# Designing an antibody Fv against the Der KH-like domain

The target is the KH-like domain of the GTPase Der from Orientia tsutsugamushi.

Target sequence: KRVTTGTLNQWLAKAMSNSPLPFQSHGKRVKIKYCTQTKARPPTIKLFCNNIESIDESYKRYLINNFKLNFDIAAGVPVRLSFVKGK

Starting Fv, numbered sequentially along each chain: VH: QVQLVQSGAEVKKPGSSVKVSCKASGYTFTNSAISWVRQAPGQGLEYLGIIGPYYGYTNYNEKFKGRVTITADKSTSTAYMELSSLRSEDTAVYYCARVTGPLVKGSTGFDVWGQGTMVTVSS VL: DVVMTQSPLSLPVTLGQPASISCRSSQSLLTYYGLTFLYWFQQRPGQSPRRLIYEVSNRDSGVPDRFSGSGSGTDFTLKISRVEAEDVGVYYCMQTTQGPPTFGQGTKLEIK

Predicted starting complex, target first:
């Protein structure tokens, strides 16, 4: 399934608002700025962050689960998140 | 229908710990995070932390670093907040609040609150 | 942390008259795609907070249409077009755009 970039980023912003990620790495908060879907099979989401080393695995699983529930994707379907340092 | 019911009031001595429970009903417990917020008498609201849906990730306000622990028991649909090394300034009403359900196309934020639990810390 | 500043802190109002509460943030609450996570809660005497407004201007289910929210960036307002006796209580703004969530000090609304 393919989700438009606008819808995807509204999802991301709301998912993070409901479960804040106040990570502090090297004295700076980790921020996920925006995302894009790079593949549809399996759904693969690239997330652009100011710092990629500090994101907890349980938070990553939260984002995947929330994505699946929000876009009606079955629990057994893989969804991949790729965190990259970006502008 | 959605309800969060908290444990009863507690009186504690400085240096001890308190554990407040928050039992959820009317929705699928693992689909929404639970946050904890406190309110000292005559004061405003202060965020303590959150426990995430299903996988149990936690995040705490740095102000309470090392003193607050938030847990959940999926089998009883109950979240817990434990505050240790209590001081008189920890006297407050402690609330749990549901963070809006898993579908984000609607609302966000703390949509349902528990009734509050008064914790009094006095010597 | 983002500091949320409410004014006034005490708001006596005559029944049937409008009321307005200001909330300012120490930093912009705008996100990358234009969303702003600013909320208003009502706490009636002896009760838990109740969400009134989410994301600046959206009324929660069951909230009367006399309540409205507006604003952007750092400057936000809650308005009650005609105050009723049941509106007595303390009103809080809250932001979640930047962690941790932070609240304003509260505005106590009372009937004079």

All structures and binding effects described here are computed, and none is measured.

## 1. Heavy G101F

Q: Does the heavy G101F variant retain less predicted affinity than the starting design?

A: No, it is predicted to hold more, and it becomes the incumbent. The glycine in CDR-H3 only grazes target Asn18, whereas phenylalanine rests against Asn66 and Leu69 on a target helix. The ring probably helps by covering surface that glycine cannot reach.

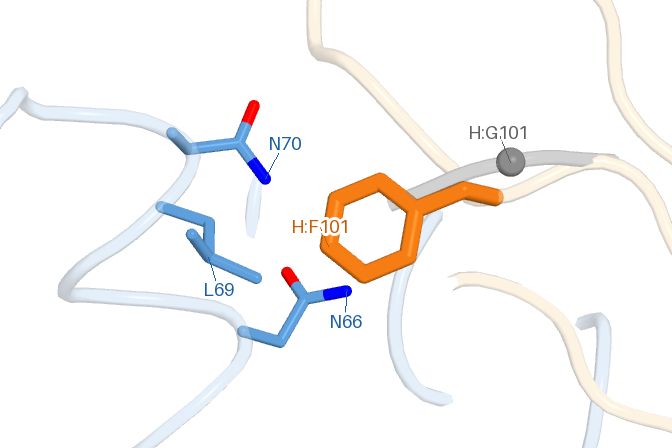
Heavy G101F is shown with the old residue in gray, the new one in orange, and target Asn66, Leu69 and Asn70 in blue. Only one of the repeated predictions is pictured each time, with dashes for its possible hydrogen bonds; the text follows the consensus of the predictions, so the two can differ.

## 2. Heavy G52K, L103T and T108S

Q: Is the combination of heavy G52K, L103T and T108S neutral as far as binding goes?

A: No, it is predicted to be beneficial, and all three are carried forward. Heavy Gly52 in CDR-H2 has no stable contact, but lysine hydrogen-bonds to target Asn18 and Ser19 and lies against Tyr62. In CDR-H3, heavy Ser108 trades threonine's packing on target Lys14 for a hydrogen bond to Ser17, while heavy position 103 stays loosely engaged. The added polar contacts plausibly suit this target loop, though no substitution can be credited alone here.

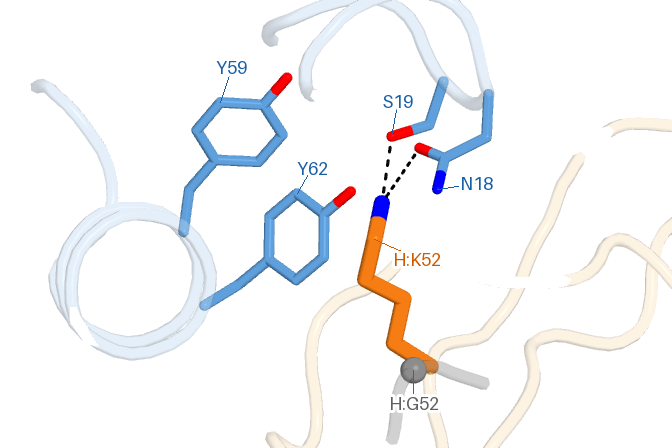
Heavy G52K is shown with target Asn18, Ser19, Tyr59 and Tyr62.

## 3. Heavy Y57A and light P100L

Q: Do heavy Y57A and light P100L impair binding?

A: Yes, predicted binding is impaired, so the incumbent stays. Heavy Tyr57 hydrogen-bonds to the backbone of target Pro20 and fits against Pro22, Asp56 and Tyr59; alanine merely brushes target Ser58. Light position 100 makes only faint contact before and after, making the missing tyrosine the likelier cause.

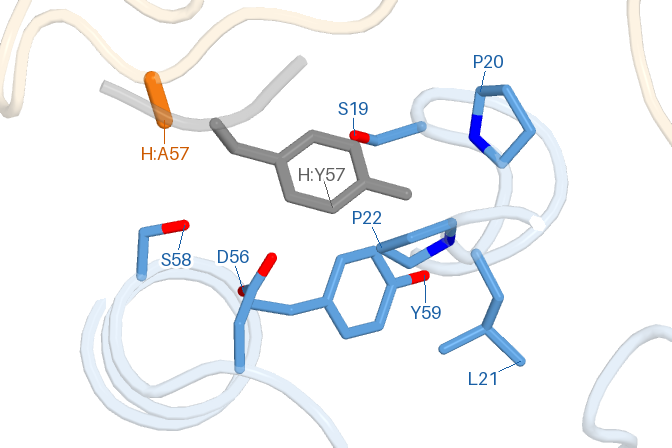
Heavy Y57A is shown with target residues including Pro20, Pro22, Asp56 and Tyr59.

## 4. Heavy S32Y and light P100H

Q: Does the variant with heavy S32Y and light P100H retain less predicted affinity than the incumbent?

A: No, it is computed to hold more, and both substitutions are kept. Light Pro100 in CDR-L3 skims target Pro20 and Arg29, whereas histidine settles against Pro20. Heavy position 32 has no lasting target contact as either serine or tyrosine. The new ring packing may explain the gain, but an indirect effect of the tyrosine remains possible.

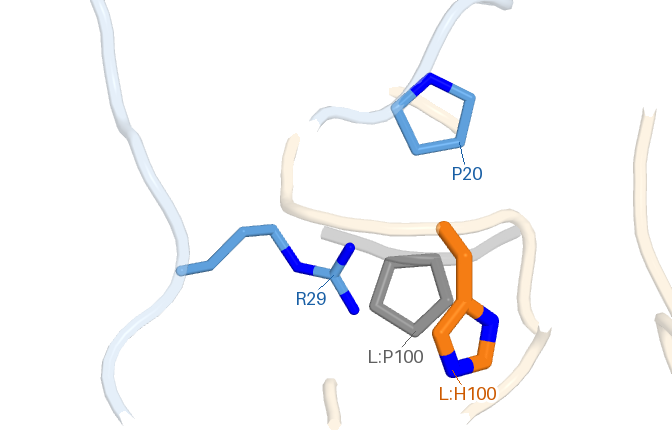
Light P100H is shown with target Pro20 and Arg29.

## 5. Light T96S

Q: Is light T96S a neutral change for binding?

A: Yes, it is predicted to be about neutral, and the incumbent is unchanged. Threonine in CDR-L3 lightly touches target Ser17 and Asn18, while serine packs against Asn18 and hydrogen-bonds to it. This closer contact brings no clear benefit by itself.

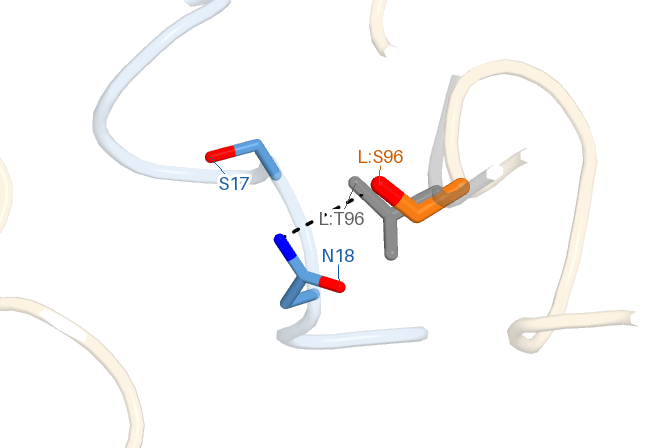
Light T96S is shown with target Ser17 and Asn18.

## 6. Heavy Y54G

Q: Does heavy Y54G impair binding to the target?

A: No, modelled binding is left about intact, and the incumbent stays. This CDR-H2 tyrosine only grazes target Asn65, and glycine makes no persistent contact. The ring appears to contribute little to the interface.

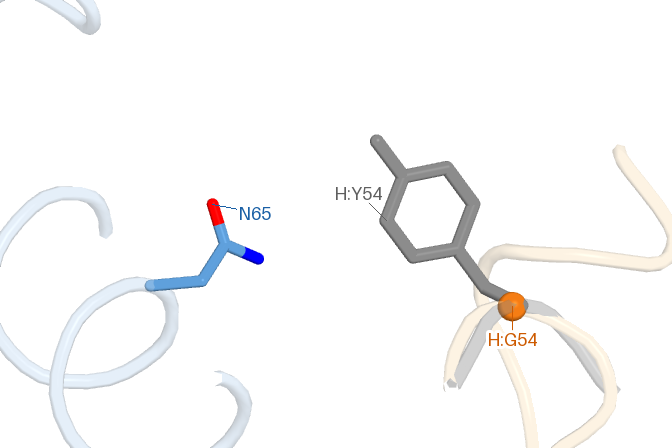
Heavy Y54G is shown with target Asn65.

## 7. Heavy V99T

Q: Does the heavy V99T variant retain less predicted affinity than the incumbent?

A: Yes, it is predicted to retain far less and is dropped. Valine in CDR-H3 sits against target Asn18, which threonine hardly reaches. Contacts also shift elsewhere, with heavy Tyr55 losing its hydrogen bonds to target Arg61 and Asn65. Since valine and threonine are similar in size, the inference is that a hydroxyl in place of a methyl unsettles the fit.

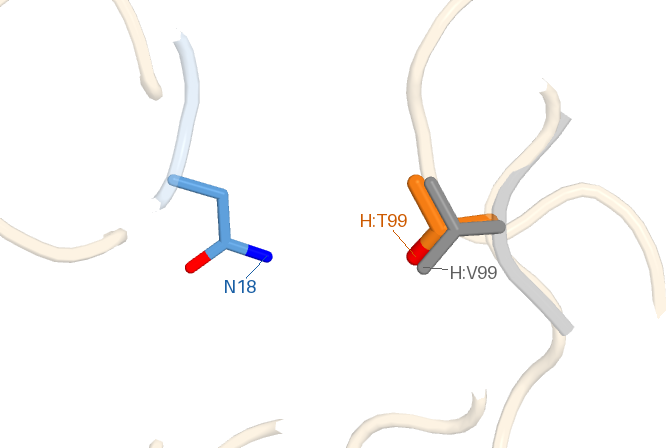
Heavy V99T is shown with target Asn18, the old binder laid onto the new pose.

## 8. Heavy Y55P and light Y32F

Q: Are heavy Y55P and light Y32F together neutral for binding?

A: No, they are predicted to be strongly detrimental, and neither is kept. Heavy Tyr55 lies along target Arg61, Tyr62 and Asn65, hydrogen-bonding to Asn65 and, through its backbone, to Arg61. Proline keeps only the packing against Arg61 and may also constrain CDR-H2. Light position 32 contacts target Tyr34 either way, so suspicion falls mainly on the proline.

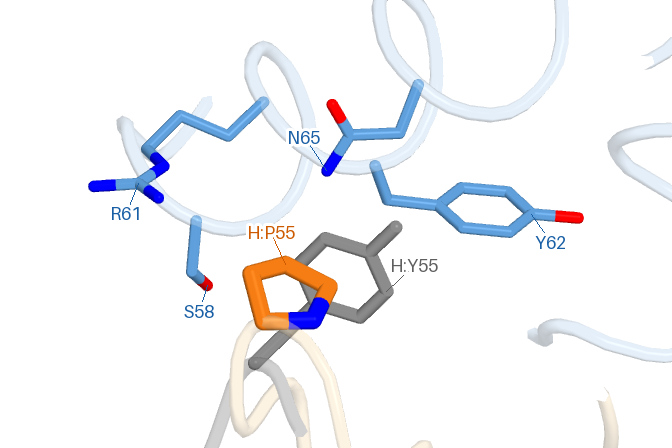
Heavy Y55P is shown with target Ser58, Arg61, Tyr62 and Asn65.

## 9. Heavy Y54G and light T96S

Q: Does combining heavy Y54G with light T96S impair binding?

A: No, it improves predicted binding, and this variant becomes the incumbent. Light Ser96 again replaces threonine's faint contact with packing and a hydrogen bond at target Asn18. Heavy position 54 goes from grazing target Asn65 to grazing Arg61, while heavy Phe101 gains packing on target Tyr62 and heavy Thr103 on target Leu69 and Asn70. Each substitution is about neutral alone, so the benefit seems to need both, although the contacts do not show why.

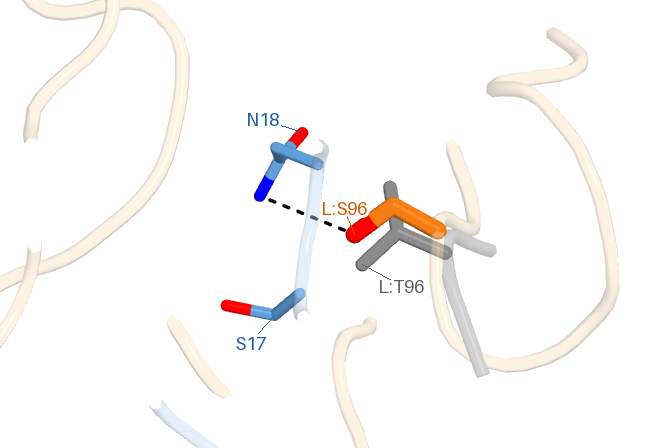
Light T96S is shown beside target Ser17 and Asn18.

## 10. Heavy Y57N

Q: Does heavy Y57N leave less predicted affinity than the incumbent has?

A: Yes, computed affinity falls, and tyrosine stays. Asparagine loses the hydrogen bond to the backbone of target Pro20 and only brushes Asp56, Ser58 and Tyr59. Polarity alone seems insufficient: tyrosine probably works by pairing a broad packing surface with a far-reaching hydroxyl.

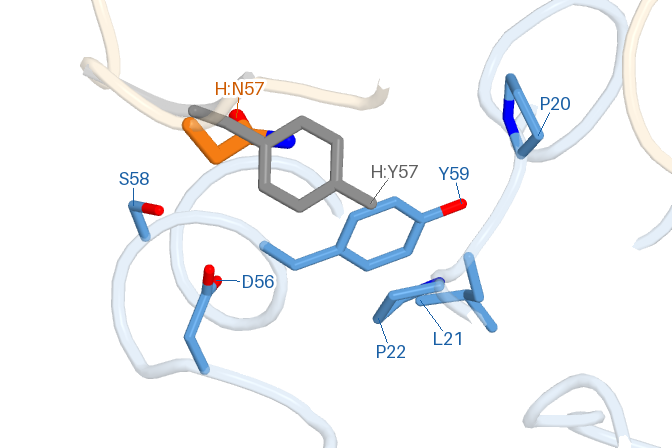
Heavy Y57N is shown with target residues including Pro20, Asp56, Ser58 and Tyr59.

## 11. Heavy Y55K

Q: Is heavy Y55K a neutral change as far as binding goes?

A: No, it is modelled as highly detrimental and is discarded. Tyrosine's contacts with target Arg61, Tyr62 and Asn65 give way to a passing touch on Ser58. Losing the ring's fit along this helix is the likely cost, as with proline, and a positive charge near target Arg61 may add to it.

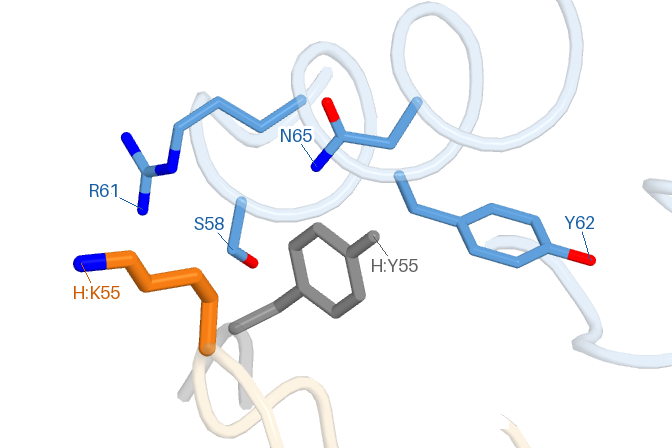
Heavy Y55K is shown with target Ser58, Arg61, Tyr62 and Asn65.

## 12. Heavy P102W

Q: Does heavy P102W impair binding of this Fv?

A: Yes, predicted binding is severely impaired, so proline remains. It rests against target Lys14 and makes a backbone hydrogen bond to Asn66. With tryptophan, the backbone bonds to target Asn70 instead, and heavy Thr103 loses its packing on target Leu69 and Asn70. The compact, rigid proline may hold CDR-H3 in a shape that a bulky ring disturbs.

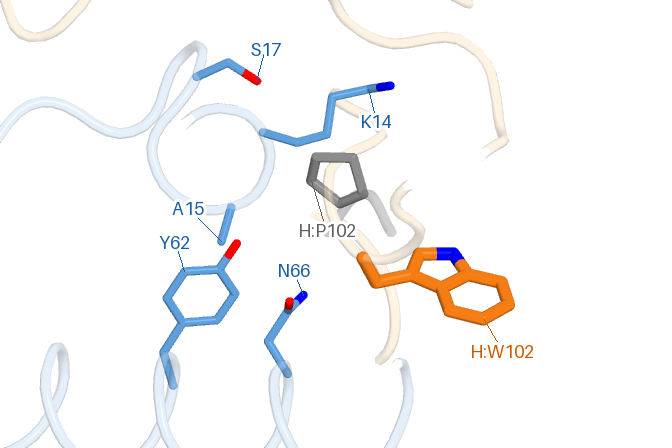
Heavy P102W is shown with target residues including Lys14, Tyr62 and Asn66.

## 13. Heavy N59M and P102H

Q: Does the variant with heavy N59M and P102H retain less predicted affinity than the incumbent?

A: Yes, it is expected to retain much less and is set aside. Heavy Met59 lies against target Pro20 and Pro22 but lacks asparagine's hydrogen bond to the Pro20 backbone. Heavy His102 gives up proline's contacts with target Lys14 and Asn66 and scarcely meets Asn70. This fits a preference for proline, though either substitution could contribute.

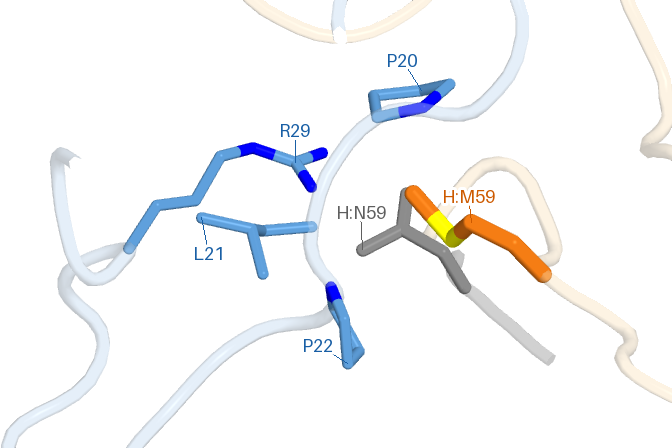
Heavy N59M is shown with target Pro20, Leu21, Pro22 and Arg29.

## 14. Heavy Y57A and light F37M

Q: Is pairing heavy Y57A with light F37M neutral for binding?

A: No, the predicted loss is large, and the incumbent stands. Alanine again removes the contacts of heavy Tyr57 with target Pro20, Asp56 and Tyr59. In CDR-L1, light Met37 preserves phenylalanine's packing on target Lys14 and Ser17 but not Ala13. Both changes shed aromatic surface, and their shares of the loss cannot be separated.

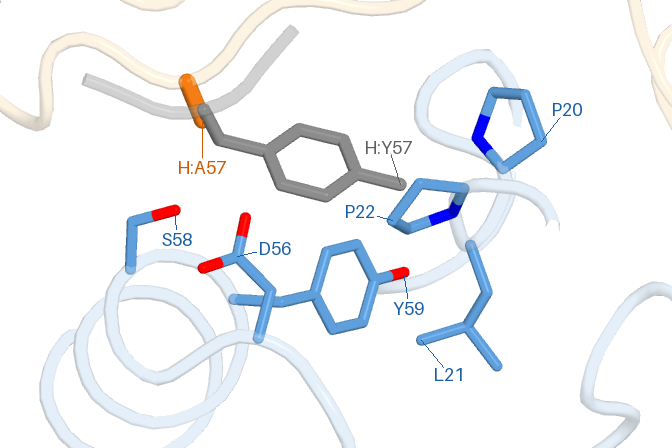
Heavy Y57A is shown among target residues including Pro20, Asp56, Ser58 and Tyr59.

## 15. Heavy K52A

Q: Does heavy K52A impair binding to the target?

A: Yes, computed binding is greatly impaired, and lysine is retained. Its hydrogen bond to target Ser19 and packing against Tyr62 vanish with alanine, and heavy Tyr55 and Asn59 lose hydrogen bonds too. This single substitution shows that the lysine matters, probably because its long side chain bridges the target's loop and helix.

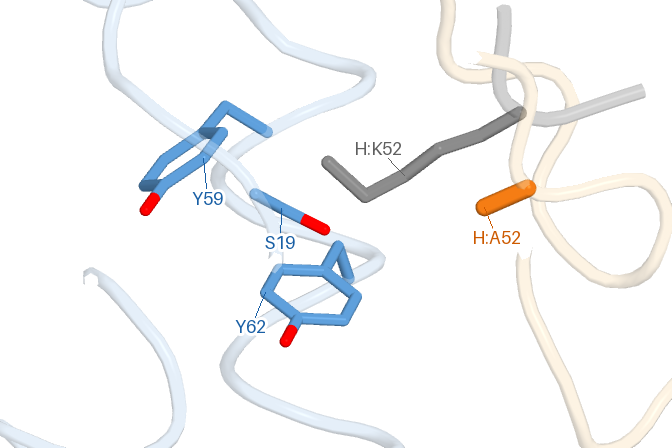
Heavy K52A is shown with target Ser19, Tyr59 and Tyr62.

## 16. Heavy Y55I and F101W

Q: Do heavy Y55I and F101W leave less predicted affinity than the incumbent has?

A: Yes, far less is predicted, and neither is adopted. Heavy Ile55 keeps tyrosine's packing on target Tyr62 but loses Arg61 and Asn65. Heavy Trp101 lies against target Asn66 and Leu69, whereas the incumbent's phenylalanine meets Tyr62. The result matches the other replacements of heavy Tyr55, leaving the tryptophan's own effect unknown.

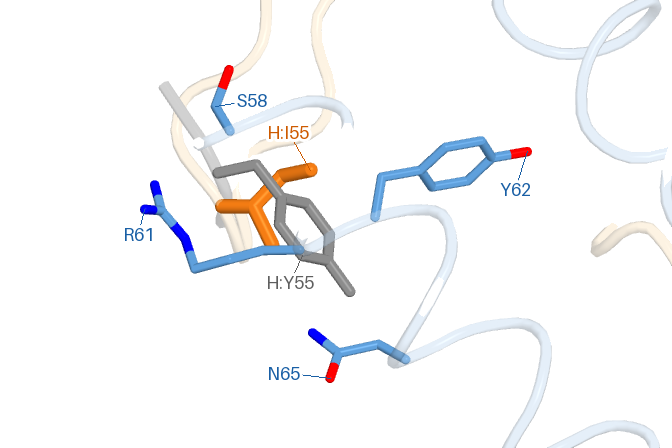
Heavy Y55I is shown with target Ser58, Arg61, Tyr62 and Asn65.

## 17. Heavy G109K and light P101R

Q: Are heavy G109K and light P101R neutral as far as binding goes?

A: No, together they are predicted to be very detrimental and are dropped. Lysine loses the faint contact of heavy Gly109 with target Asn18. Light Pro101 skims target Asn18 and Pro20, and arginine gains a hydrogen bond to the Asn18 backbone, yet heavy Tyr55 lets go of target Arg61. Long, charged side chains may distort loops shaped by glycine and proline.

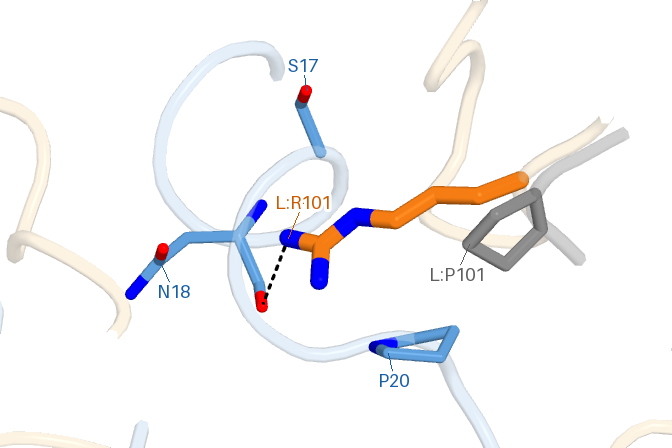
Light P101R is shown with target Ser17, Asn18 and Pro20.

## 18. Heavy T103N and light H100L

Q: Do heavy T103N and light H100L impair binding?

A: Yes, modelled binding is impaired, and the incumbent stays. Heavy Asn103 still meets target Asn70 but loses threonine's packing on Leu69 and its backbone hydrogen bond to Lys14. Light Leu100 gives up histidine's fit against target Pro20 and only grazes Arg29. Either loss could account for the decline.

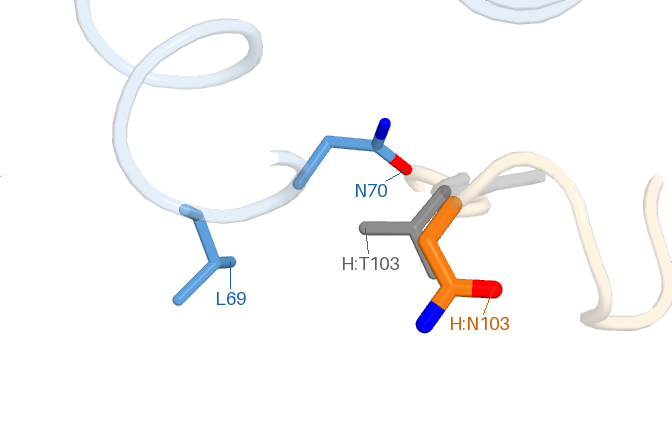
Heavy T103N is shown with target Leu69 and Asn70.

## The resulting design and what the target wants

The best design is variant 9, predicted to bind far better than the start, with a confidently modelled interface. It carries heavy S32Y, G52K, Y54G, G101F, L103T and T108S, plus light T96S and P100H.

Final sequence: VH: QVQLVQSGAEVKKPGSSVKVSCKASGYTFTNYAISWVRQAPGQGLEYLGIIKPGYGYTNYNEKFKGRVTITADKSTSTAYMELSSLRSEDTAVYYCARVTFPTVKGSSGFDVWGQGTMVTVSS VL: DVVMTQSPLSLPVTLGQPASISCRSSQSLLTYYGLTFLYWFQQRPGQSPRRLIYEVSNRDSGVPDRFSGSGSGTDFTLKISRVEAEDVGVYYCMQSTQGHPTFGQGTKLEIK

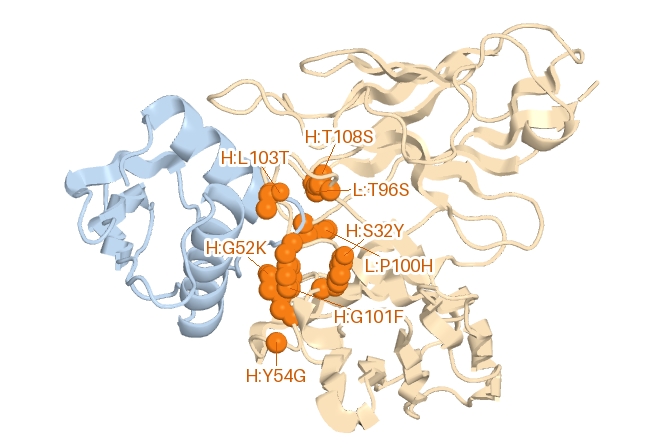
The whole final complex is shown with the target in pale blue, the binder in pale orange, and side chains that differ from the start as orange spheres.

The predictions favor a binder that holds the target loop from Ser17 to Pro20 together with the helix bearing Arg61, Tyr62 and Asn65. In CDR-H2, that means a long hydrogen-bond donor, lysine, at heavy 52, and tyrosines that both pack and hydrogen-bond at heavy 55 and 57. In CDR-H3, they favor nonpolar valine at heavy 99, a phenyl ring at heavy 101 and compact proline at heavy 102.

Support for heavy Asn59 and Thr103 and for light Phe37 and His100 comes only from combined substitutions, so it is less certain. The small residues heavy Gly54 and light Ser96 are favored as a pair.

The predictions argue against shortening heavy Lys52, removing the ring of heavy Tyr55 or Tyr57, making heavy Val99 polar, enlarging heavy Pro102, or placing long, positive side chains at heavy 109 and light 101 together. They also suggest that a new hydrogen bond is worth little when the same change loosens the established contacts around it.